The target was a bacterial protein annotated as DNA mismatch repair protein MutT, and the sequence used may be just one domain of it. The site in question was a set of beta strands with their adjoining loops and helices, carrying a mix of hydrophobic and polar side chains.

Target sequence: MTEVTKNPRVGVGVFVFKSGKFLMGKRLGSHGEGSWSVPGGHLEFSESFADTAKREVLEETGLKIKNIRFGAVTNDYFKDENKHYVTVWMVSDYESGEATILEPDKYVEQDWFDFNNLPAPLFLPWEQLLKSEFINNIRKQN

Starting minibinder, 65 residues: NSQGEFTEGDEIMIRRLLAEAEREFGKELSPSFRKIVLEVLRILRKEGLSKSQLRSVARQLVEQQ

Folding the sequences together gives this model.
């Protein structure tokens, strides 16, 4: 007996830029535990990707963001877990608030980084993201 | 269209962009992945991405397959 359908899932990752750095957290309690990525989560019913970005950043960090725009998309296959995600990467700017770990069951550490000083290890989708034109595009925007 | 309203013309355009990307790279997406890519492109169009930006996304997703 073979599982007939496994559908890719859609996730959103959100760069929140403040003073040339962006916020990252160390993941806990899910796939990629112990690795670092930006705030994010799943697209919910009736949301745009910008809606998801705004909601997830607020829920996870307490920050309000502005100037939310498309950054990149990556196609991420987790071979060991047999999971497949399409990741939509959104870019935004800090608007207000103080970054706080509001979901400590999902994140254990949080800090501001730049592309010259990324934490390690990075969440698997970052492998494809760093190979894309994203780096060039985002540097031109910021 | 530019105000976030999604039209039948947008659907036609998106499907053509994906088909063009498949031909360019000599690849065909599985039915299940095609559904996801189409939904991503539809949402991005509603958020205001231009035809050229949508073409770039379609090309990246097909190439990375």
């Amino acid at each position: 007996m073979t599982e007939v359908t496994k559908n890719p899932r859609v996730g959103v990752g959100v760069f929140v830029f403040k003073s040339g750095k962006f916020l990252m957290g160390k993941r806990l309690g899910s796939h990629g535990e112990g690795s670092w990525s930006v705030p994010g989560g799943h697209l919910e019913f009736s949301e745009s990707f910008a809606d998801t970005a705004k909601r997830e950043v607020l829920e996870e960090t307490g920050l309000k963001i502005k100037n939310i725009r498309f950054g990149a998309v990556t196609n991420d296959y987790f071979k060991d877990e047999n999971k497949h995600y399409v990741t939509v990467w959104m870019v935004s700017d800090y608007e207000s608030g103080e970054a706080t770990i509001l979901e400590p069951d999902k994140y254990v550490e949080q800090d501001w980084f730049d592309f010259n000083n990324l934490p390690a290890p990075l969440f698997l989708p970052w492998e494809q993201l760093l190979k894309s034109e994203f780096i060039n595009n985002i540097r031109k925007q910021n | 269209n530019s105000q976030g309203e999604f039209t039948e013309g947008d659907e036609i355009m998106i499907r053509r962009l994906l088909a063009e990307a498949e031909r360019e790279f000599g690849k065909e997406l599985s039915p299940s992945f095609r559904k996801i890519v189409l939904e991503v492109l539809r949402i991005l169009r509603k958020e205001g991405l231009s035809k050229s930006q949508l073409r770039s996304v379609a090309r990246q997703l097909v190439e990375q397959q």

All the structures and changes in binding described here came from computation, and none was measured at the bench. Each mutant was made from the baseline, meaning the best design up to that point. The first baseline was the starting minibinder, which could not be placed on the target with any certainty.

## Mutant 1: Q65E

Q65E left predicted affinity about the same. The mutation exchanged the neutral amide of Gln65, in the loop at the binder's C terminus, for a negatively charged side chain of nearly the same shape. Neither version had a reliable position on the target, so there were no contacts to compare. The starting design remained the baseline.

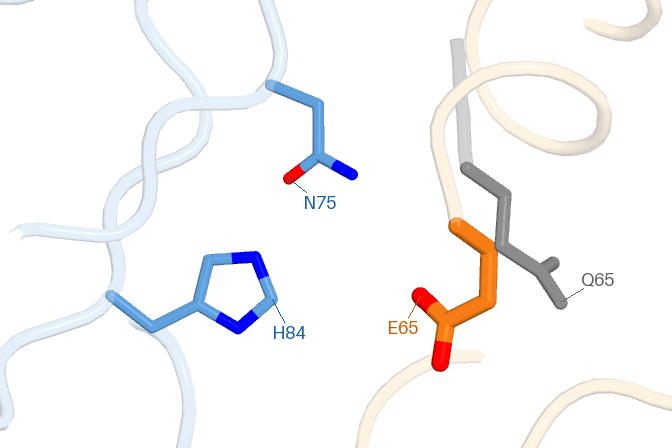
Q65E near target Asn75 and His84, with the old side chain in gray, the new one in orange and the target's residues in blue. Here and below, any dashes link polar atoms that lie close in one sampled model; the text counts only contacts that most of the models share.

## Mutant 2: F33M and V40E

Predicted affinity was lower with F33M and V40E together. Both lay in the binder's second helix, where one replaced an aromatic ring with a flexible chain and the other replaced a small hydrophobic group with a charge. The binding mode stayed unresolved. Weakening the hydrophobic character of this helix was a plausible cause, but the effects could not be separated, and both mutations were dropped.

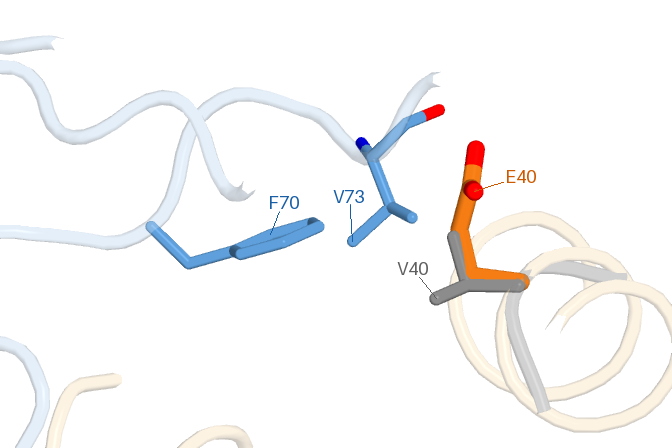
V40E with target Phe70 and Val73, showing the old binder laid onto the new pose.

## Mutant 3: L61Y and Q65S

The pair L61Y and Q65S also gave lower predicted affinity. Leu61, in the binder's third helix, became a larger aromatic residue with a polar tip, while the terminal glutamine shrank to serine. With no trustworthy complex before or after, contacts could not explain the result or show which mutation was responsible. Neither was kept.

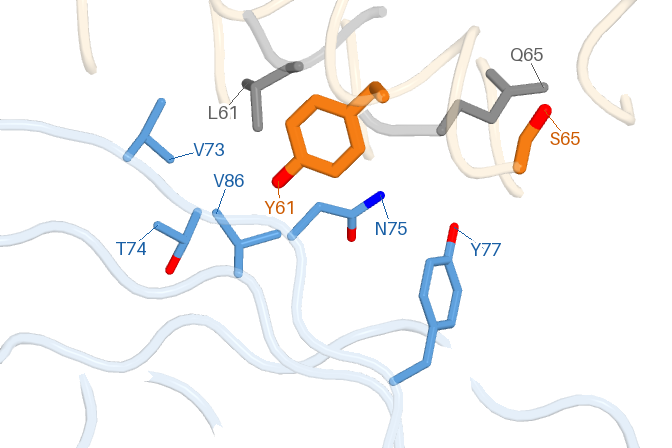
L61Y and Q65S with target Val73, Thr74, Asn75, Tyr77 and Val86.

## Mutant 4: Q65A

With Q65A, predicted affinity was higher, and this mutant became the baseline. For the first time the binder settled into a well-defined position, with its second helix against target residues including Pro8, Phe49, Phe70 and Val86.

Ala65 itself only grazed target Asn75, which seemed too little to account for the gain. One possibility was that removing a long polar side chain let the end of the binder sit more comfortably against the target. That would fit glutamate, which is as long as glutamine, having made no difference.

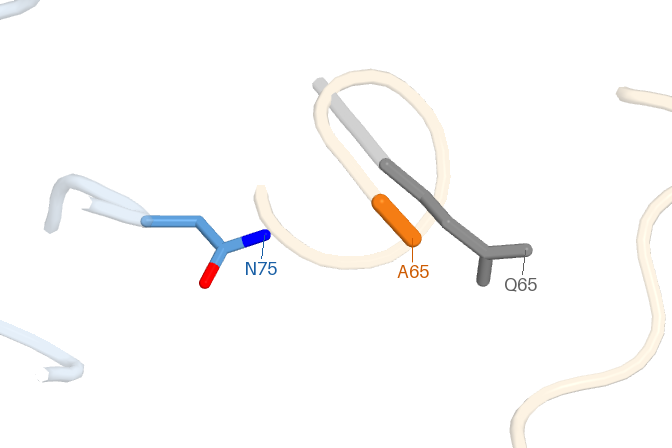
Q65A beside target Asn75.

## Mutant 5: I36M

I36M lowered predicted affinity and was discarded. In the baseline, Ile36 of the second helix rested against target Pro8 and Val86, but with methionine there the binder no longer had a dependable placement. Both residues are hydrophobic, so shape was the likelier issue. Isoleucine branches close to the backbone, whereas methionine is longer and more flexible, and this spot may have suited a compact, branched side chain.

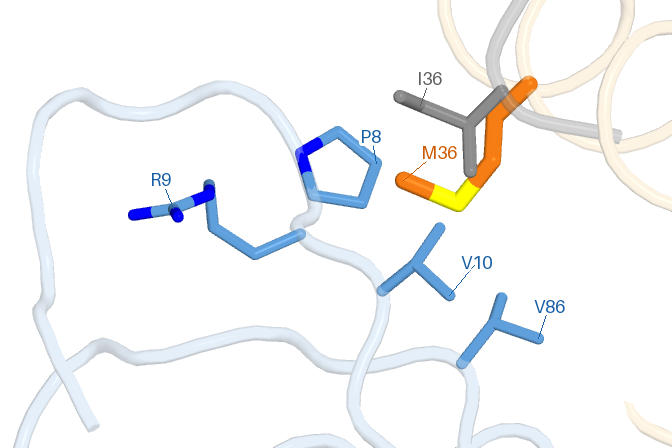
I36M with target Pro8, Arg9, Val10 and Val86.

## Mutant 6: S32H and L44A

Combining S32H with L44A resulted in lower predicted affinity. Near the start of the second helix, Ser32 had made only light contact with target Asn7 and Pro8. Farther along, Leu44 had nestled against target Phe49 and Phe70. The mutant's position on the target became uncertain.

Alanine cannot reach as far as leucine, so lost packing against the aromatic rings was a reasonable suspicion. A bulky histidine next to the target's N-terminal loop could also have contributed. The baseline kept Ser32 and Leu44.

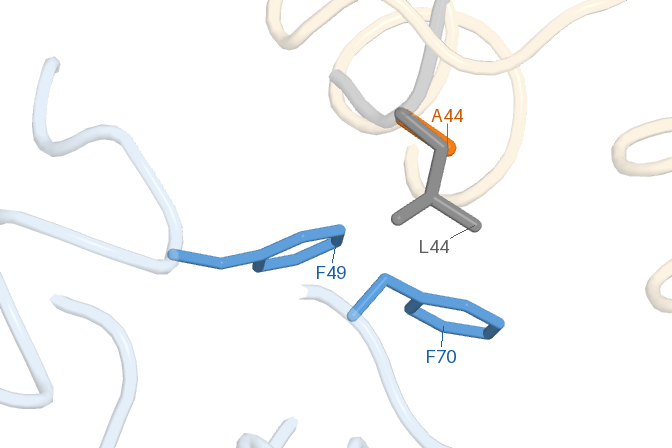
L44A with target Phe49 and Phe70.

## Mutant 7: I36T

Predicted affinity rose with I36T, which was carried forward. Thr36 preserved the packing that isoleucine had made with target Pro8 and Val86 and added a hydrogen bond to the backbone of Pro8. One helical turn away, binder Ser32 came into fuller contact with target Asn7.

The comparison with methionine was instructive. Threonine shares isoleucine's branching at the beta carbon, but offers a hydroxyl as well as a methyl group. It probably suited this spot because the target presented an accessible backbone carbonyl right beside a hydrophobic surface, and threonine could serve both.

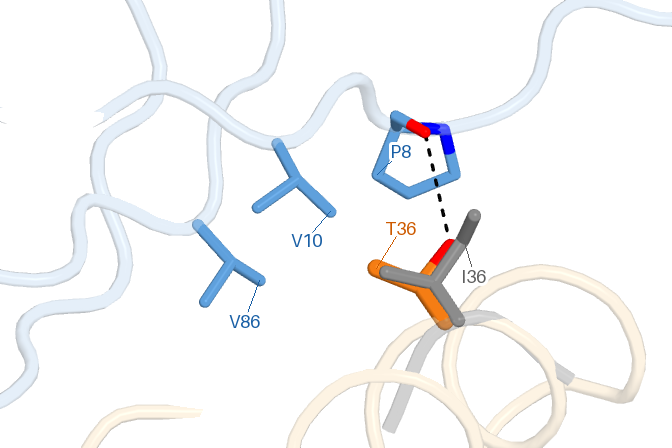
I36T with target Pro8, Val10 and Val86.

## Mutant 8: F33Y

F33Y took predicted affinity higher again and joined the baseline. Phe33, in the second helix, had lain against target Pro8, Asn75, His84 and Val86. Tyrosine stayed against Asn75, His84 and Val86 but gave up Pro8.

No new hydrogen bond appeared, so the contacts did not clearly explain the gain. A ring with a polar tip may simply have been a better match for a patch where asparagine and histidine bordered a valine.

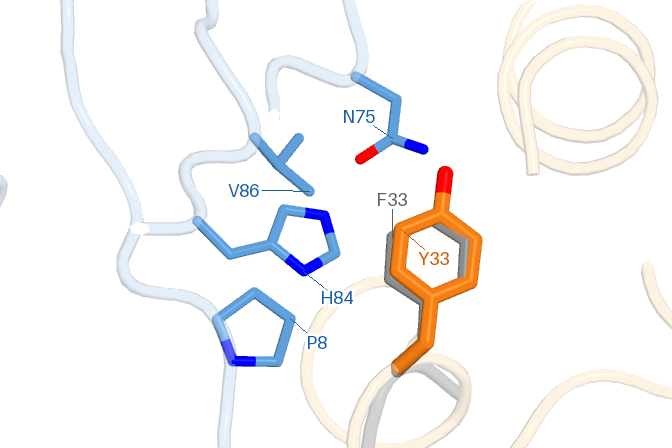
F33Y with target Pro8, Asn75, His84 and Val86.

## Mutant 9: L61F

Predicted affinity was far lower after L61F. From the third helix, Leu61 had fitted against Val73 and Val86 on the target's strands, and with phenylalanine the binder lost its defined placement. A broad, rigid ring probably could not fit where leucine had. The earlier mutant containing L61Y was consistent with this, although it had also carried another mutation. Leu61 stayed.

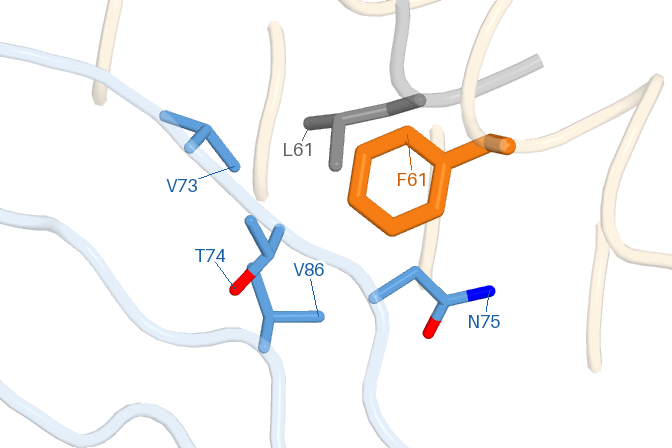
L61F with target Val73, Thr74, Asn75 and Val86.

## Mutant 10: S32D

S32D came out lower in predicted affinity and was not kept. In this baseline, binder Ser32 hydrogen-bonded to the backbone of target Lys6 and leaned on Asn7. Aspartate touched target Thr5 and Asn7 but lacked the hydrogen bond.

Unlike a serine hydroxyl, a charged carboxylate cannot donate a hydrogen bond to a backbone carbonyl, and it is costly to pull out of water. The added bulk and charge so close to the target's loop may have mattered as much as the missing bond.

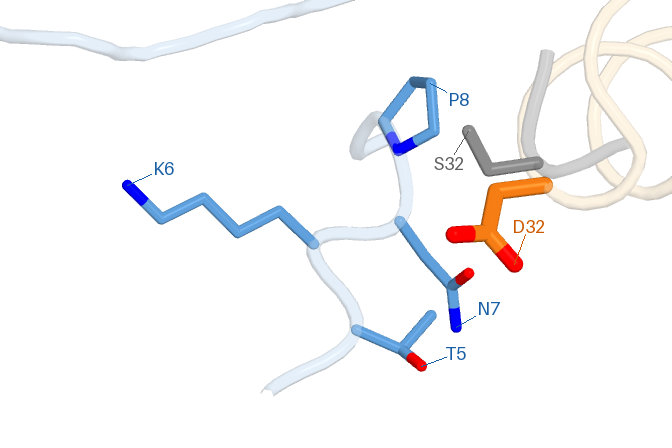
S32D with target Thr5, Lys6, Asn7 and Pro8.

## Mutant 11: E47Q

The mutation E47Q reduced predicted affinity. Glu47, at the end of the binder's second helix, had sat against target Ser48 and Phe49 and formed hydrogen bonds to the backbone of Phe49 and Ala50. Glutamine retained the packing and the bond to Phe49, but lost the one to Ala50.

Target Phe49 and Ala50 lay at the start of a helix, where backbone NH groups lack their usual partners and a negative charge tends to be welcome. Glutamate likely capped that helix end better than a neutral amide could, and it remained in the baseline.

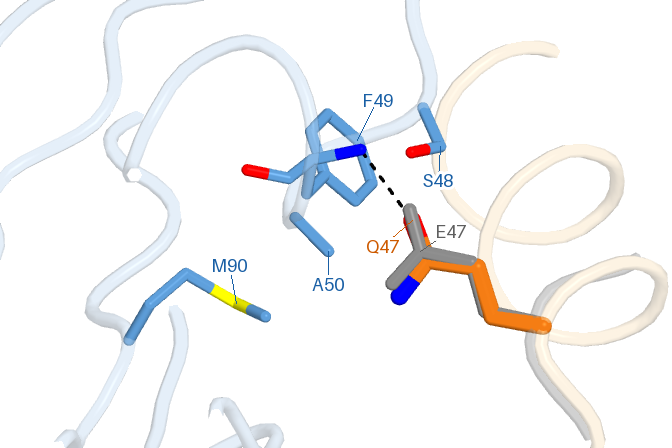
E47Q with target Ser48, Phe49, Ala50 and Met90.

## Mutant 12: K35L and I43W

Together, K35L and I43W made predicted affinity much lower. Both were in the second helix, where Lys35 had only brushed target Asn7 and Ile43 had pressed against target Ser48 and Phe49. The mutant had no convincing binding mode.

Forcing a tryptophan into an already occupied space was one likely explanation. However, replacing a charged lysine at the interface edge with leucine could have had its own cost, and neither mutation was tested alone. Both were rejected.

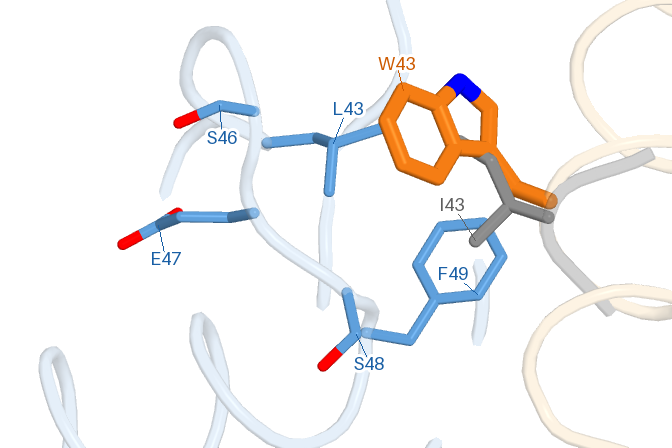
I43W with target Leu43, Ser46, Glu47, Ser48 and Phe49.

## Mutant 13: G4I and E63K

Higher predicted affinity followed from G4I and E63K, and both entered the baseline. Position 4 was in the binder's N-terminal loop and position 63 in its third helix. Neither touched the target consistently before or after, so direct contacts did not explain the gain. Isoleucine could have restricted a flexible loop, and swapping glutamate for lysine made the binder more positive, but whether either effect mattered was unknown.

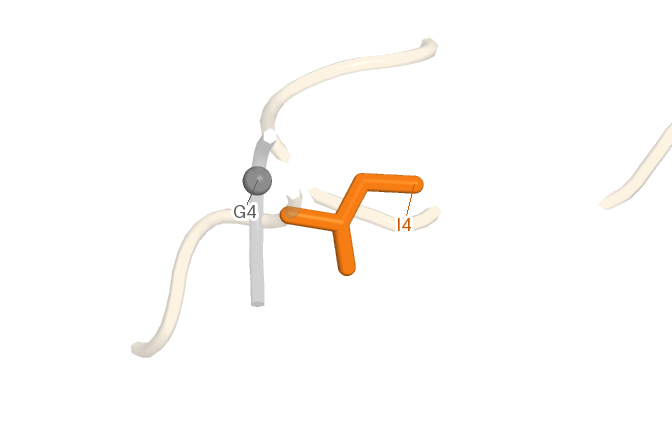
G4I, with no target residue close enough to be drawn.

## Mutant 14: V40P

Predicted affinity fell sharply with V40P. Val40 had sat in the middle of the second helix, tucked against a hydrophobic patch formed by target Val10, Phe49 and Val88. With proline, the binder could no longer be placed reliably.

Proline lacks the backbone NH needed for helical hydrogen bonding and often introduces a kink. Here it probably disturbed both the local packing and the helix that presented most of the binding residues. Val40 was retained.

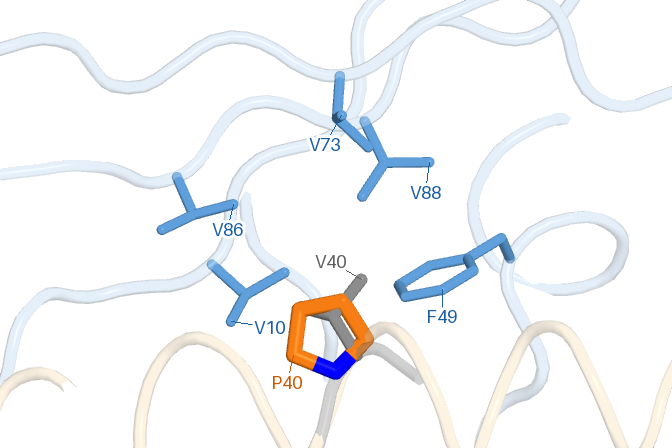
V40P with target Val10, Phe49, Val73, Val86 and Val88, showing the mutant laid onto the earlier design's pose.

## Mutant 15: I43A and S56N

I43A with S56N left predicted affinity essentially unchanged, so neither was adopted. Binder Ala43 still reached target Phe49 but no longer Ser48, and binder Val40 also lost touch with Phe49. Position 56, in the third helix, had no lasting contact in either form.

Elsewhere, binder Gln3 met target Ser48, binder Gln64 met target Gln128, and binder Glu47 regained the bond to the backbone of target Ala50, which was missing from the baseline by then. These gains may have offset the lost packing. At least in this pairing, position 43 tolerated a smaller residue.

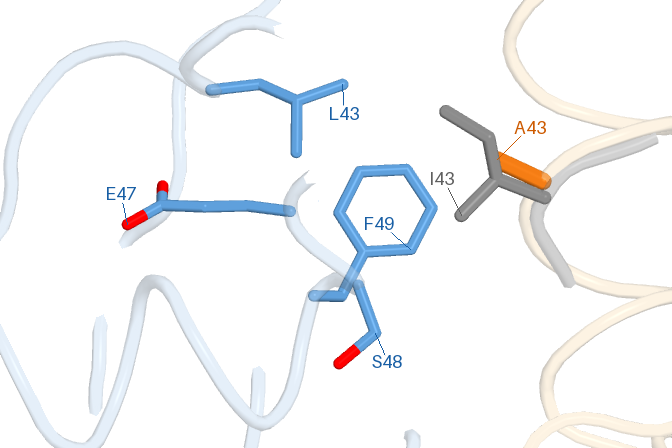
I43A with target Leu43, Glu47, Ser48 and Phe49.

## Mutant 16: S32G and E39V

Predicted affinity was higher with S32G and E39V, and both of these second-helix mutations were kept. Ser32 had rested on target Asn7, by then without its bond to Lys6, whereas Gly32 only skimmed Lys6, Asn7 and Pro8. Glu39 had lightly touched target Val10 and Leu43, and Val39 made no consistent contact.

The gains appeared farther along the helix. Binder Ile43 reached target Leu43, while binder Glu47 picked up hydrogen bonds to target Ser48 and the backbone of Ala50. Less bulk beside the loop, or less charge beside hydrophobic residues, may have let the helix seat better, but neither mutation could be credited separately.

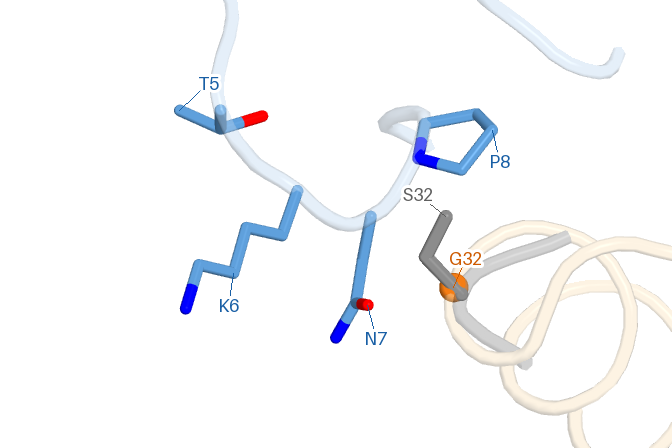
S32G with target Thr5, Lys6, Asn7 and Pro8.

## The resulting design

Mutant 16 was the best overall, with far higher predicted affinity than the start and a confidently modelled interface. It carried G4I, S32G, F33Y, I36T, E39V, E63K and Q65A.

Final sequence: NSQIEFTEGDEIMIRRLLAEAEREFGKELSPGYRKTVLVVLRILRKEGLSKSQLRSVARQLVKQA

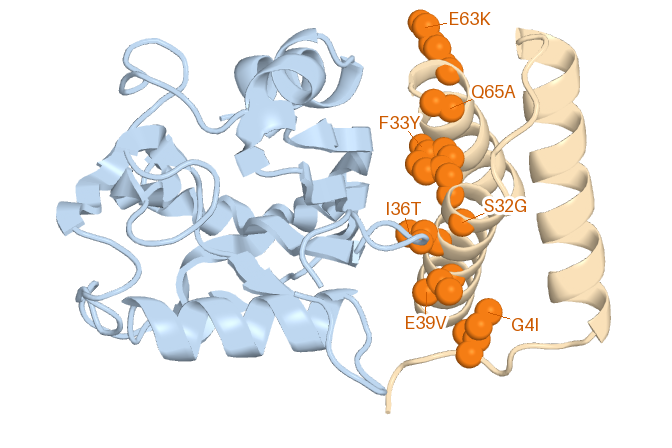
The whole final complex, with the target in pale blue, the binder in pale orange and the side chains that differ from the start as orange spheres.

## What this target wanted from a binder

The predictions favored an intact helix with moderately sized aliphatic residues at the center of the interface. Binder Val40, Ile43 and Leu44 gathered around target Phe49, while Leu44, Leu49 and Val57 covered target Phe70. From the third helix, Leu61 fitted against target Val73 and Val86.

Around that center, the predictions favored polar groups matched to the target's backbone: a compact hydroxyl-bearing Thr36 at target Pro8, an acidic Glu47 at the helix start formed by target Phe49 and Ala50, and Gln64 hydrogen-bonding with target Asn75, although position 64 was never varied. Tyrosine was preferred at binder position 33, against target Asn75, His84 and Val86, and the best design had small residues at positions 32 and 65.

The changes to avoid, on these predictions, were proline at binder position 40 and phenylalanine at 61 above all, followed by methionine at 36, aspartate at 32 and loss of the charge at 47. A charge at 40, tryptophan at 43 and alanine at 44 also looked unfavorable, though each was seen only alongside another mutation.